# Mutating a nanobody against Legionella VirK

The target is the VirK protein of Legionella, possibly a single domain of it. The binding site lies in its loops, and the binder is a 114-residue nanobody.

Target sequence: MKKSIAFCMFVALNVQAAPLASYEQIVEAVHNGLGIRYVVDWDLCKTSVPEIPPEFSSSYTPDNVIISKKGMLASRGMTYTHEIRQAPGLGPVNQAYVYMLDNNNVLKVINRFLDPVTNIEKMKAVEATCVLGEGVKVFSIA

Starting nanobody: QVQLVETGGGLVQPGGSLRLSCTASGFTFNLYAMTWYRQAPGKQRELVAVISSDGGDTNYTDSVRGRFTISRDNTKNMVYLQMNSLKPEDTAVYYCNVYQTNSWGQGTQVTVSS

The predicted pose of the binder on its target:
């Protein structure tokens, strides 16, 4: 007496994280203990140096996020680098960056480029303004 | 191409003053910090002064602090070095530069002798 072994067909679902659609969804995700990741196409943002087009995309996963009572979600970081896309040949810097998302779904990013020895800004800070869903996407991270 | 032209050097007695000028072209001047260097004969080029892109921050090597003043005019693409209370050890060729590139001007000679 043969018992048939039924093979269930396993359909692998391709679950892609949807970007969070608003400041309010992003704040909710953070309050629920999730991390976030910014994905920015800098060419779709307004910059303080439009004469030097970015011509790149990047991501940023902050280690921590600060939410103010005034409707601002902020993260900051610093990295040592010789490679600045908007200032090739600038040499070594400490790149200090701040990401600020407001409750109007506008991301402002400020990049400062500091001399590692003297701490003087080697170039004018580069400011960018990106709209959530247009130049920037934000994803939650479990 | 980055071009840097230094002027204003000369022969001066100890305790005298000079004002150096640097005309910059070939880049967006108001985006970058500017630096004065100097090189005495047989010595390495050394930093003298630095000024931020908007002129709001300055720094100096210890041997010139309080005697030299760096400034800039972003409407004219110029950076300046006012040198007061000059000493024989200030004798050098003075150069301006931008973000430490290898694009150097000819420099301007400052000679302080009694």
């Amino acid at each position: 007496m043969k018992k048939s072994i039924a093979f269930c067909m396993f359909v692998a679902l391709n679950v892609q994280a949807a970007p969070l659609a608003s400041y309010e969804q992003i704040v909710e995700a953070v309050h629920n203990g999730l991390g976030i990741r910014y994905v920015v196409d800098w060419d779709l943002c307004k910059t303080s140096v439009p004469e030097i087009p970015p011509e790149f995309s990047s991501s940023y996963t902050p280690d921590n996020v600060i939410i103010s009572k005034k409707g601002m979600l902020a993260s900051r970081g610093m990295t040592y680098t010789h490679e600045i896309r908007q200032a090739p040949g600038l040499g070594p810097v400490n790149q200090a960056y701040v990401y600020m998302l407001d409750n109007n779904n506008v991301l402002k990013v400020i990049n400062r480029f500091l001399d590692p020895v003297t701490n003087i800004e080697k170039m004018k800070a580069v400011e960018a303004t990106c709209v959530l869903g247009e130049g920037v996407k934000v994803f939650s991270i479990a | 191409q980055v071009q840097l032209v230094e002027t204003g050097g000369g022969l001066v007695q100890p305790g005298g003053s000079l004002r150096l000028s640097c005309t910059a072209s070939g880049f967006t001047f108001n985006l970058y910090a500017m630096t004065w260097y100097r090189q005495a004969p047989g010595k390495q080029r050394e930093l003298v002064a630095v000024i931020s892109s908007d002129g709001g921050d300055t720094n100096y090597t210890d041997s010139v602090r309080g005697r030299f003043t760096i400034s800039r005019d972003n409407t004219k693409n110029m950076v300046y070095l006012q040198m007061n209370s000059l000493k024989p050890e200030d004798t050098a060729v003075y150069y301006c530069n931008v973000y430490q590139t290898n694009s150097w001007g000819q420099g301007t000679q400052v000679t302080v002798s009694s």

The site takes in VirK's Val49, Glu51 and Ile52, its Ala87 and Gly89 to Gly91, and its Asp115 and Thr118 to Lys124. Numbering is sequential along each chain and follows no antibody scheme. Every structure and effect on binding here is a computed estimate, and none has been measured.

Each step mutates the template, the best nanobody so far, and is compared with it. CDR1, CDR2 and CDR3 are the nanobody's binding loops.

## Step 1: Tyr99→Arg

Problem: What does Tyr99→Arg do in CDR3?

Solution: Predicted binding is weaker. Tyr99 rests against VirK's Leu90, which a charged side chain may suit less well. The mutant cannot be placed reliably, so its contacts are unknown.

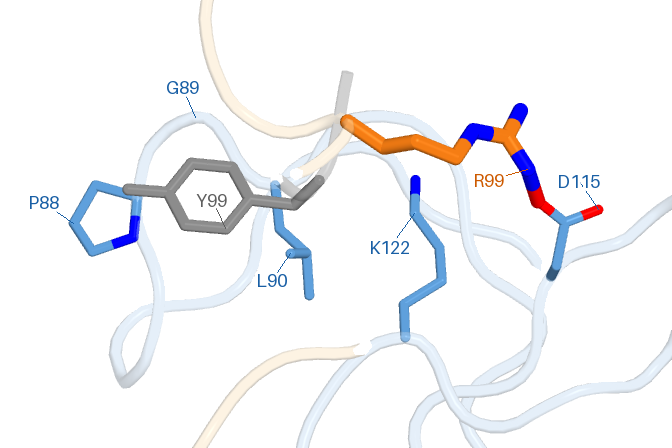
Tyr99→Arg near VirK's Leu90, Asp115 and Lys122, with the old side chain gray, the new one orange and target residues blue. Here and below, any dashes link polar atoms that lie close in one sampled model; the text goes by what most predictions agree on, which may be fewer bonds.

## Step 2: Ser52→Phe and Tyr99→Leu

Problem: How does Ser52→Phe in CDR2 fare together with Tyr99→Leu?

Solution: The pair ranks lower. Ser52 only grazes VirK's Ile120 and Glu121, while Tyr99 meets Leu90. With the mutant's position uncertain, neither mutation can be singled out.

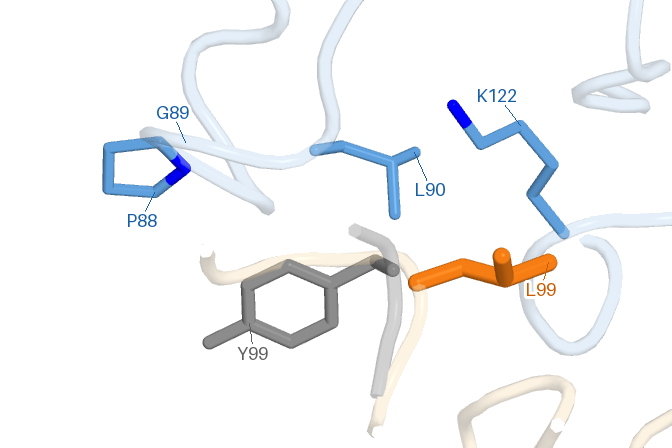
Tyr99→Leu, laid onto the earlier design's pose, near VirK's Leu90 and Lys122.

## Step 3: Tyr32→Arg

Problem: What follows from Tyr32→Arg in CDR1?

Solution: It is predicted to weaken binding. The tyrosine lies against VirK's Leu90 and Met123, nonpolar neighbors that probably prefer a ring to a charge. No dependable pose emerges for the mutant.

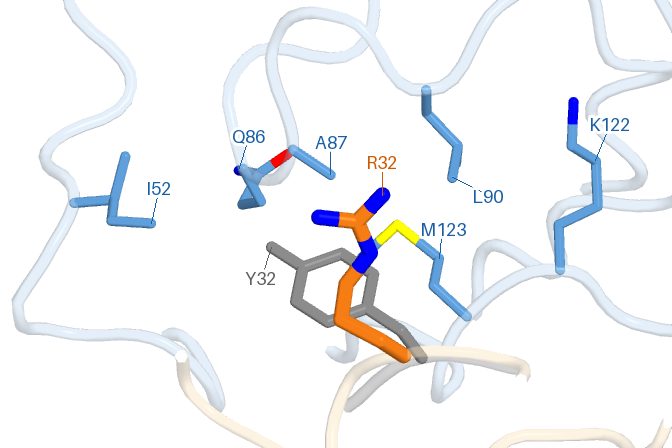
Tyr32→Arg beside VirK's Leu90 and Met123.

## Step 4: Tyr32→Arg, Asn59→Val and Tyr99→Ser

Problem: What if Tyr32→Arg comes with Asn59→Val in CDR2 and Tyr99→Ser?

Solution: This design ranks lower. It removes both rings that touch VirK's Leu90 and alters a contact with Ile120. Its placement is unresolved, and the three effects cannot be separated.

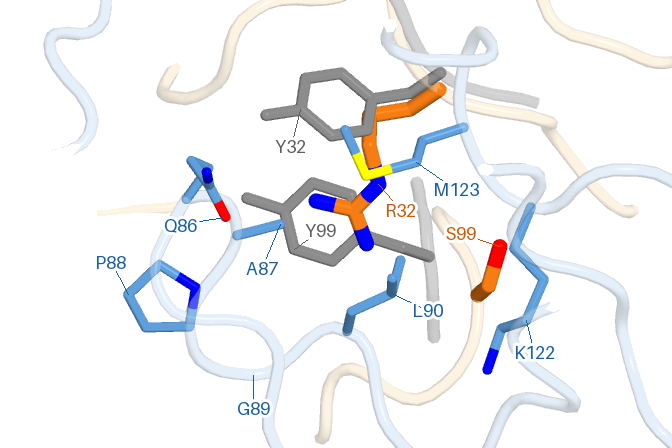
Tyr32→Arg and Tyr99→Ser around VirK's Leu90, Lys122 and Met123.

## Step 5: Leu31→Ser

Problem: How does CDR1 respond to Leu31→Ser?

Solution: Predicted binding weakens. Leu31 leans on VirK's Val49 and Lys124, and its backbone hydrogen-bonds to that of Lys124. Small, polar serine presumably cannot cover the same surface, though the mutant's pose is too uncertain to tell.

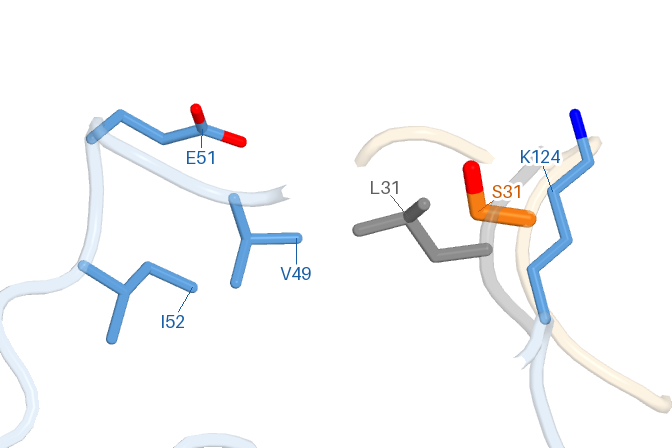
Leu31→Ser near VirK's Val49, Ile52 and Lys124.

## Step 6: Ser52→Asn

Problem: Does Ser52→Asn make a difference?

Solution: It ranks higher, and Asn52 enters the template. Both side chains merely brush VirK's Ile120 and Glu121, so the contacts do not explain the gain.

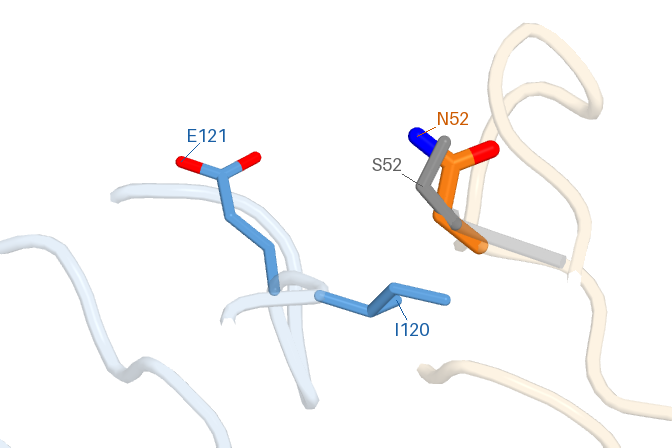
Ser52→Asn beside VirK's Ile120 and Glu121.

## Step 7: Leu31→Ala

Problem: Where does Leu31→Ala leave the design?

Solution: Predicted binding is weaker. Alanine keeps the backbone hydrogen bond to VirK's Lys124 but loses the packing against it. Together with serine, this suggests that the position needs a side chain with reach, since being nonpolar is not enough.

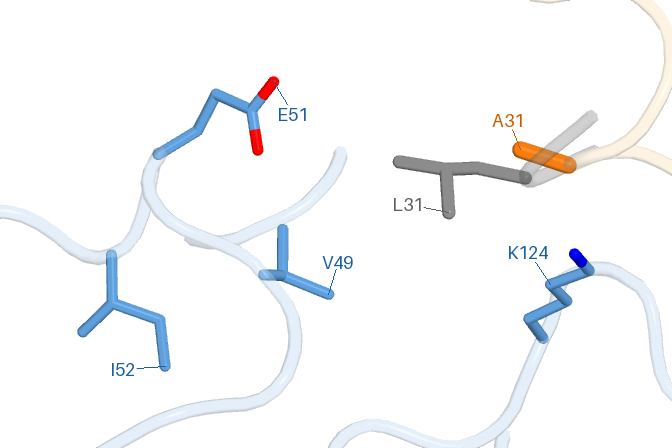
Leu31→Ala near VirK's Val49 and Lys124.

## Step 8: Ser53→Val

Problem: What comes of Ser53→Val in CDR2?

Solution: The mutant ranks far lower. Ser53 sits against VirK's Lys124. Branched valine may crowd that spot or remove a useful polar group, but there is no trustworthy pose to decide between these ideas.

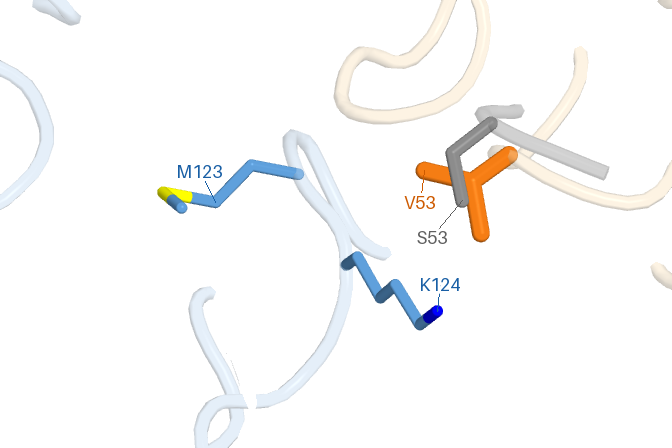
Ser53→Val beside VirK's Met123 and Lys124.

## Step 9: Tyr32→Arg

Problem: With Asn52 in place, what does Tyr32→Arg do?

Solution: Predicted binding is much weaker. The ring against VirK's Leu90 and Met123 is gone, and again the nanobody cannot be placed with confidence. Arginine thus ranks below tyrosine in both backgrounds.

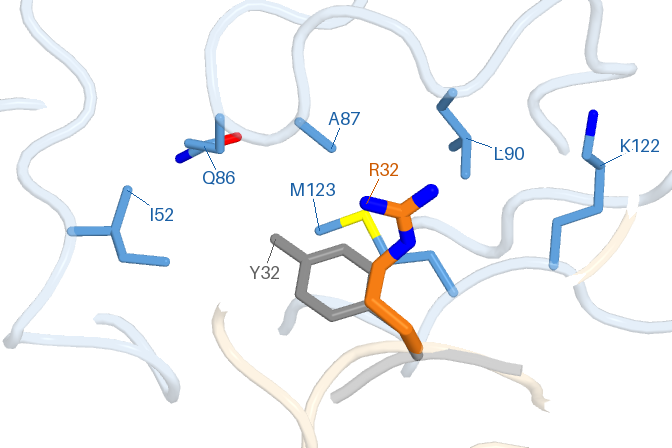
Tyr32→Arg among VirK's Ala87, Leu90 and Met123.

## Step 10: Ala33→Gly and Gln100→Gly

Problem: What happens with Ala33→Gly in CDR1 plus Gln100→Gly in CDR3?

Solution: The pair is predicted to strengthen binding, and both glycines join the template. Position 33 stops packing against VirK's Lys122 but keeps their backbone hydrogen bond. Position 100 gives up its hydrogen bond to Lys122 and now skims that residue and Gly89 to Gly91.

Elsewhere, the nanobody's Tyr99 gains packing against VirK's Ile120, while Asn59 loses it. Removing side chains may let the loops settle differently around Lys122, though neither glycine can be credited alone.

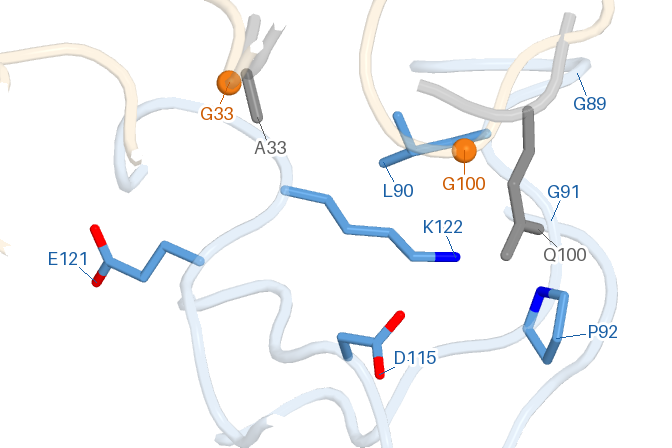
Ala33→Gly and Gln100→Gly near VirK's Leu90, Gly91 and Lys122.

## Step 11: Asn59→Tyr

Problem: What is the effect of Asn59→Tyr?

Solution: Predicted binding is stronger, so the template takes Tyr59. Asparagine hardly reaches VirK's Thr118 and Ile120, whereas tyrosine lies against both. Its broad ring plausibly covers more of their nonpolar surface.

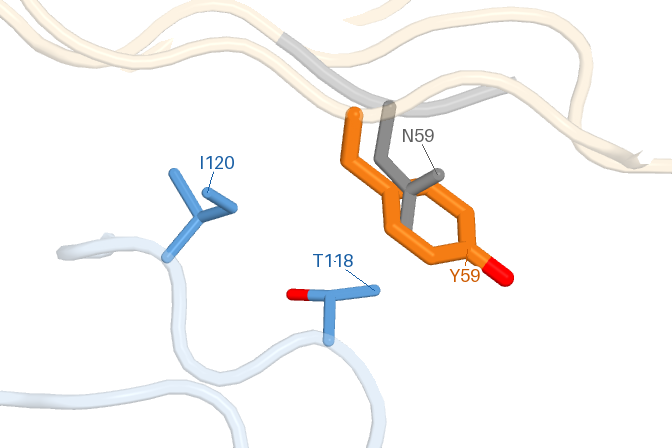
Asn59→Tyr beside VirK's Thr118 and Ile120.

## Step 12: Gly33→Thr

Problem: How does Gly33→Thr compare with the template?

Solution: It ranks lower. Threonine keeps the backbone bond to VirK's Lys122, presses against that residue and adds a hydrogen bond to the backbone of Glu121. However, the nanobody's Asp57 loses its packing with Ile120, and Tyr59 with Thr118 and Ile120. Bulk here may shift CDR2, costing more than the local gain is worth.

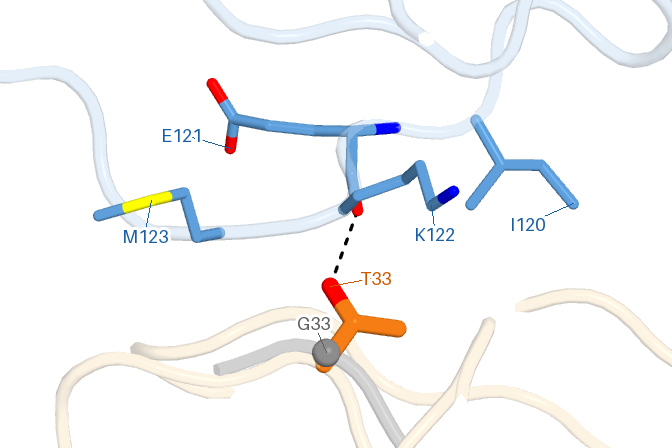
Gly33→Thr near VirK's Ile120, Glu121 and Lys122.

## Step 13: Tyr99→Thr

Problem: What does Tyr99→Thr do to this template?

Solution: The mutation is predicted to weaken binding. By now Tyr99 hydrogen-bonds to VirK's Asp115 and Thr118 and nestles against Asp115, Ile120, Glu121 and Lys122. Threonine only grazes Leu90 and Lys122, so in this background little seems to replace those interactions.

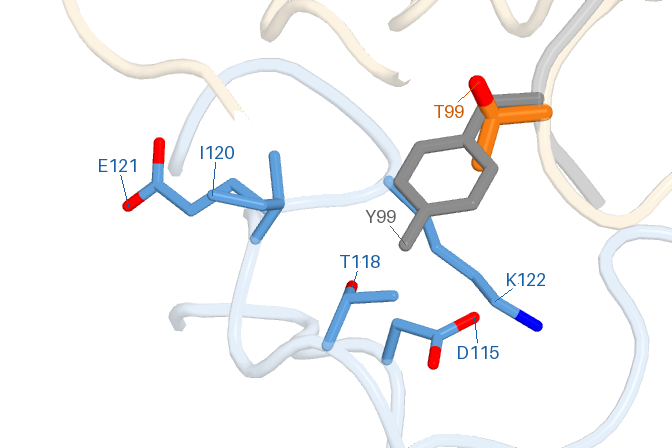
Tyr99→Thr near VirK's Asp115, Thr118 and Lys122.

## Step 14: Tyr99→Pro

Problem: And what about Tyr99→Pro?

Solution: Predicted binding is about the same, and the template stays. Proline loses the tyrosine's hydrogen bonds and retains only its packing with VirK's Lys122. The contacts do not explain so little change, but the ring appears to be replaceable.

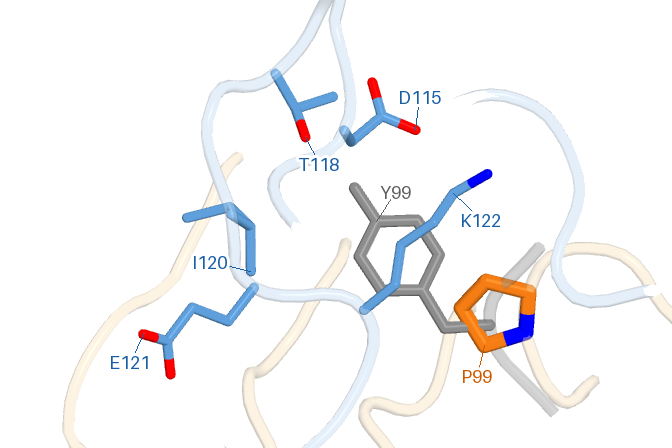
Tyr99→Pro near VirK's Asp115, Ile120 and Lys122.

## Step 15: Tyr59→Thr, Tyr99→Leu and Gly100→Asp

Problem: How do Tyr59→Thr, Tyr99→Leu and Gly100→Asp fare as a set?

Solution: Together they rank lower. Thr59 still meets VirK's Thr118 and Ile120, and Leu99 trades the tyrosine's network for contact with Leu90. Asp100 sits against Gly91 and forms a salt bridge, a pairing of opposite charges, with Lys122. That bridge does not rescue the set, and no single mutation can be blamed.

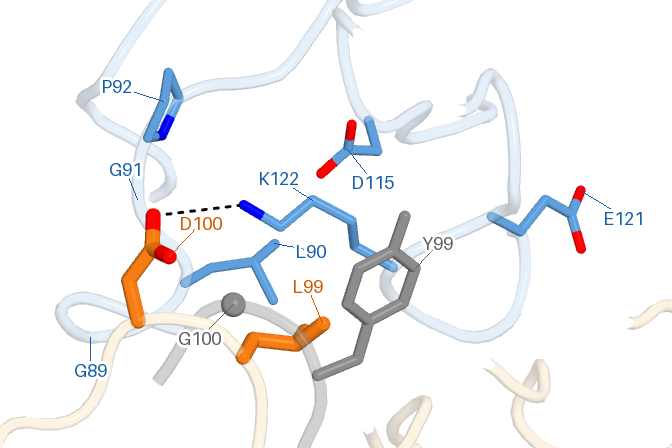
Tyr99→Leu and Gly100→Asp near VirK's Leu90, Gly91 and Lys122.

## Step 16: Tyr32→Val

Problem: What does Tyr32→Val bring?

Solution: Predicted binding is weaker. Valine loses the tyrosine's packing with VirK's Leu90 and Met123, making only glancing contact with Lys122 and Met123. With valine short and arginine charged, the likely preference here is for a large, mostly nonpolar side chain.

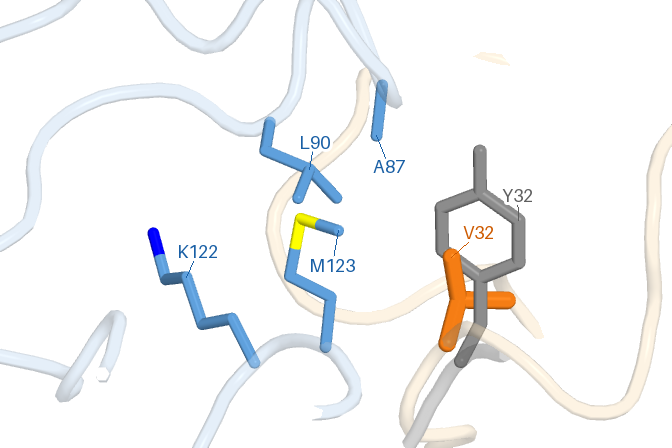
Tyr32→Val near VirK's Leu90, Lys122 and Met123.

## Step 17: Asn30→Arg and Thr101→Ser

Problem: What results from Asn30→Arg in CDR1 with Thr101→Ser in CDR3?

Solution: The ranking is essentially unchanged, and neither mutation is kept at this step. Asn30 just brushes VirK's Lys124, whereas Arg30 forms a salt bridge with Glu51. Thr101 skims Gly89 and Leu90, and serine only Gly89. An exposed salt bridge competes with water, which may limit its value.

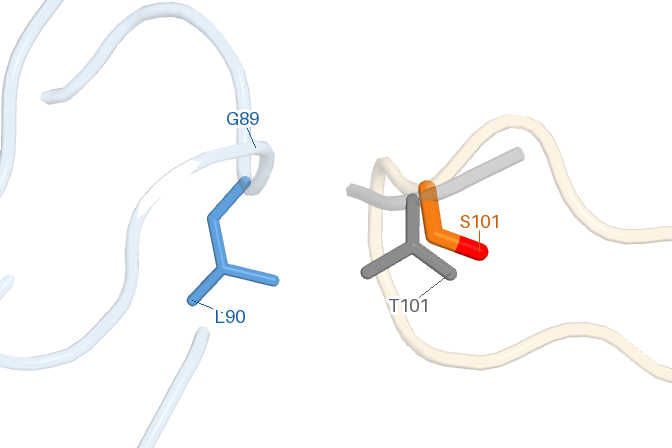
Thr101→Ser beside VirK's Gly89 and Leu90.

## Step 18: Asn30→Arg, Tyr99→Thr and Thr101→Ser

Problem: What if Asn30→Arg, Tyr99→Thr and Thr101→Ser are combined?

Solution: Predicted binding is far stronger, and all three enter the template. Arg30 again pairs with VirK's Glu51, and Ser101 lightly touches Gly89 and Leu90. Thr99 gives up the tyrosine's hydrogen bonds but rests against Lys122, which it only grazed in step 13.

Tyr99→Thr alone ranks lower and the other two together are neutral, so the gain appears to depend on the combination. The contacts do not account for its size.

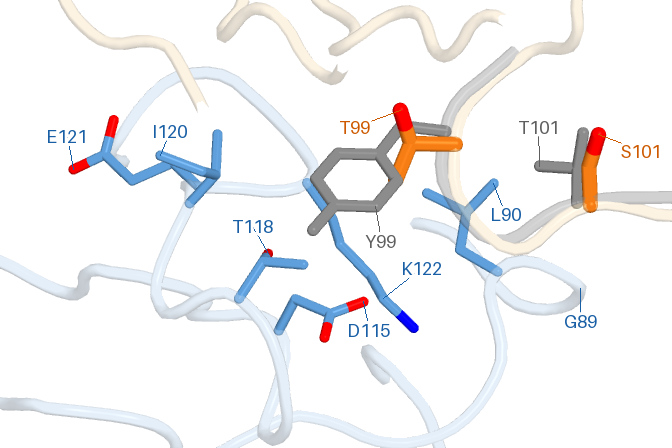
Tyr99→Thr and Thr101→Ser near VirK's Leu90, Asp115 and Lys122.

## The resulting nanobody

The design from step 18 is the best overall. It ranks far above the start, and its interface is predicted with confidence. It carries Asn30→Arg, Ala33→Gly, Ser52→Asn, Asn59→Tyr, Tyr99→Thr, Gln100→Gly and Thr101→Ser.

Final sequence: QVQLVETGGGLVQPGGSLRLSCTASGFTFRLYGMTWYRQAPGKQRELVAVINSDGGDTYYTDSVRGRFTISRDNTKNMVYLQMNSLKPEDTAVYYCNVTGSNSWGQGTQVTVSS

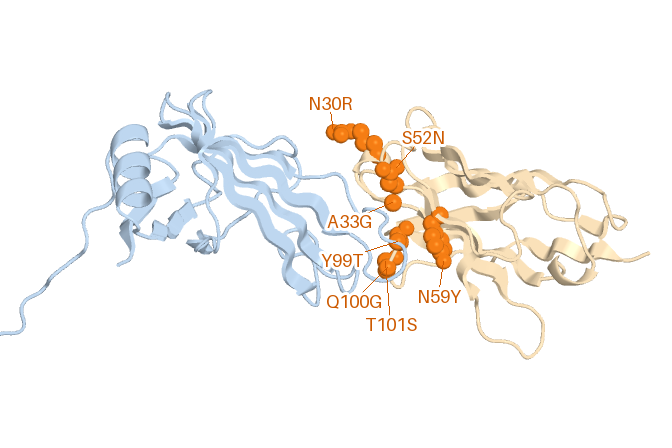
The whole final complex, with VirK pale blue, the nanobody pale orange and side chains that differ from the start as orange spheres.

## What VirK wants from a binder

In CDR1, the predictions favor backbone hydrogen bonds from positions 31 and 33 to VirK's Lys124 and Lys122, supported by large nonpolar side chains. The nanobody's Leu31 covers the target's Val49, Ile52 and Lys124, and its Tyr32 covers Leu90 and Met123. Position 33 does best as glycine, which arrives together with Gly100.

In CDR2, they favor a ring at 59 over VirK's Thr118 and Ile120, with the nanobody's Val50 and Asp57 also meeting Ile120. Small, polar Ser53 suits the spot beside the target's Lys124, and asparagine is preferred to serine at 52 for reasons the contacts do not reveal.

Position 99 depends on context. Threonine against VirK's Lys122 is favored in company with Ser101 and with Arg30, which pairs with the target's Glu51.

The predictions argue against shrinking Leu31, putting arginine or valine at 32, threonine at 33 or valine at 53. They also caution against judging a mutation by a new hydrogen bond or salt bridge, since designs that gain one can still rank lower.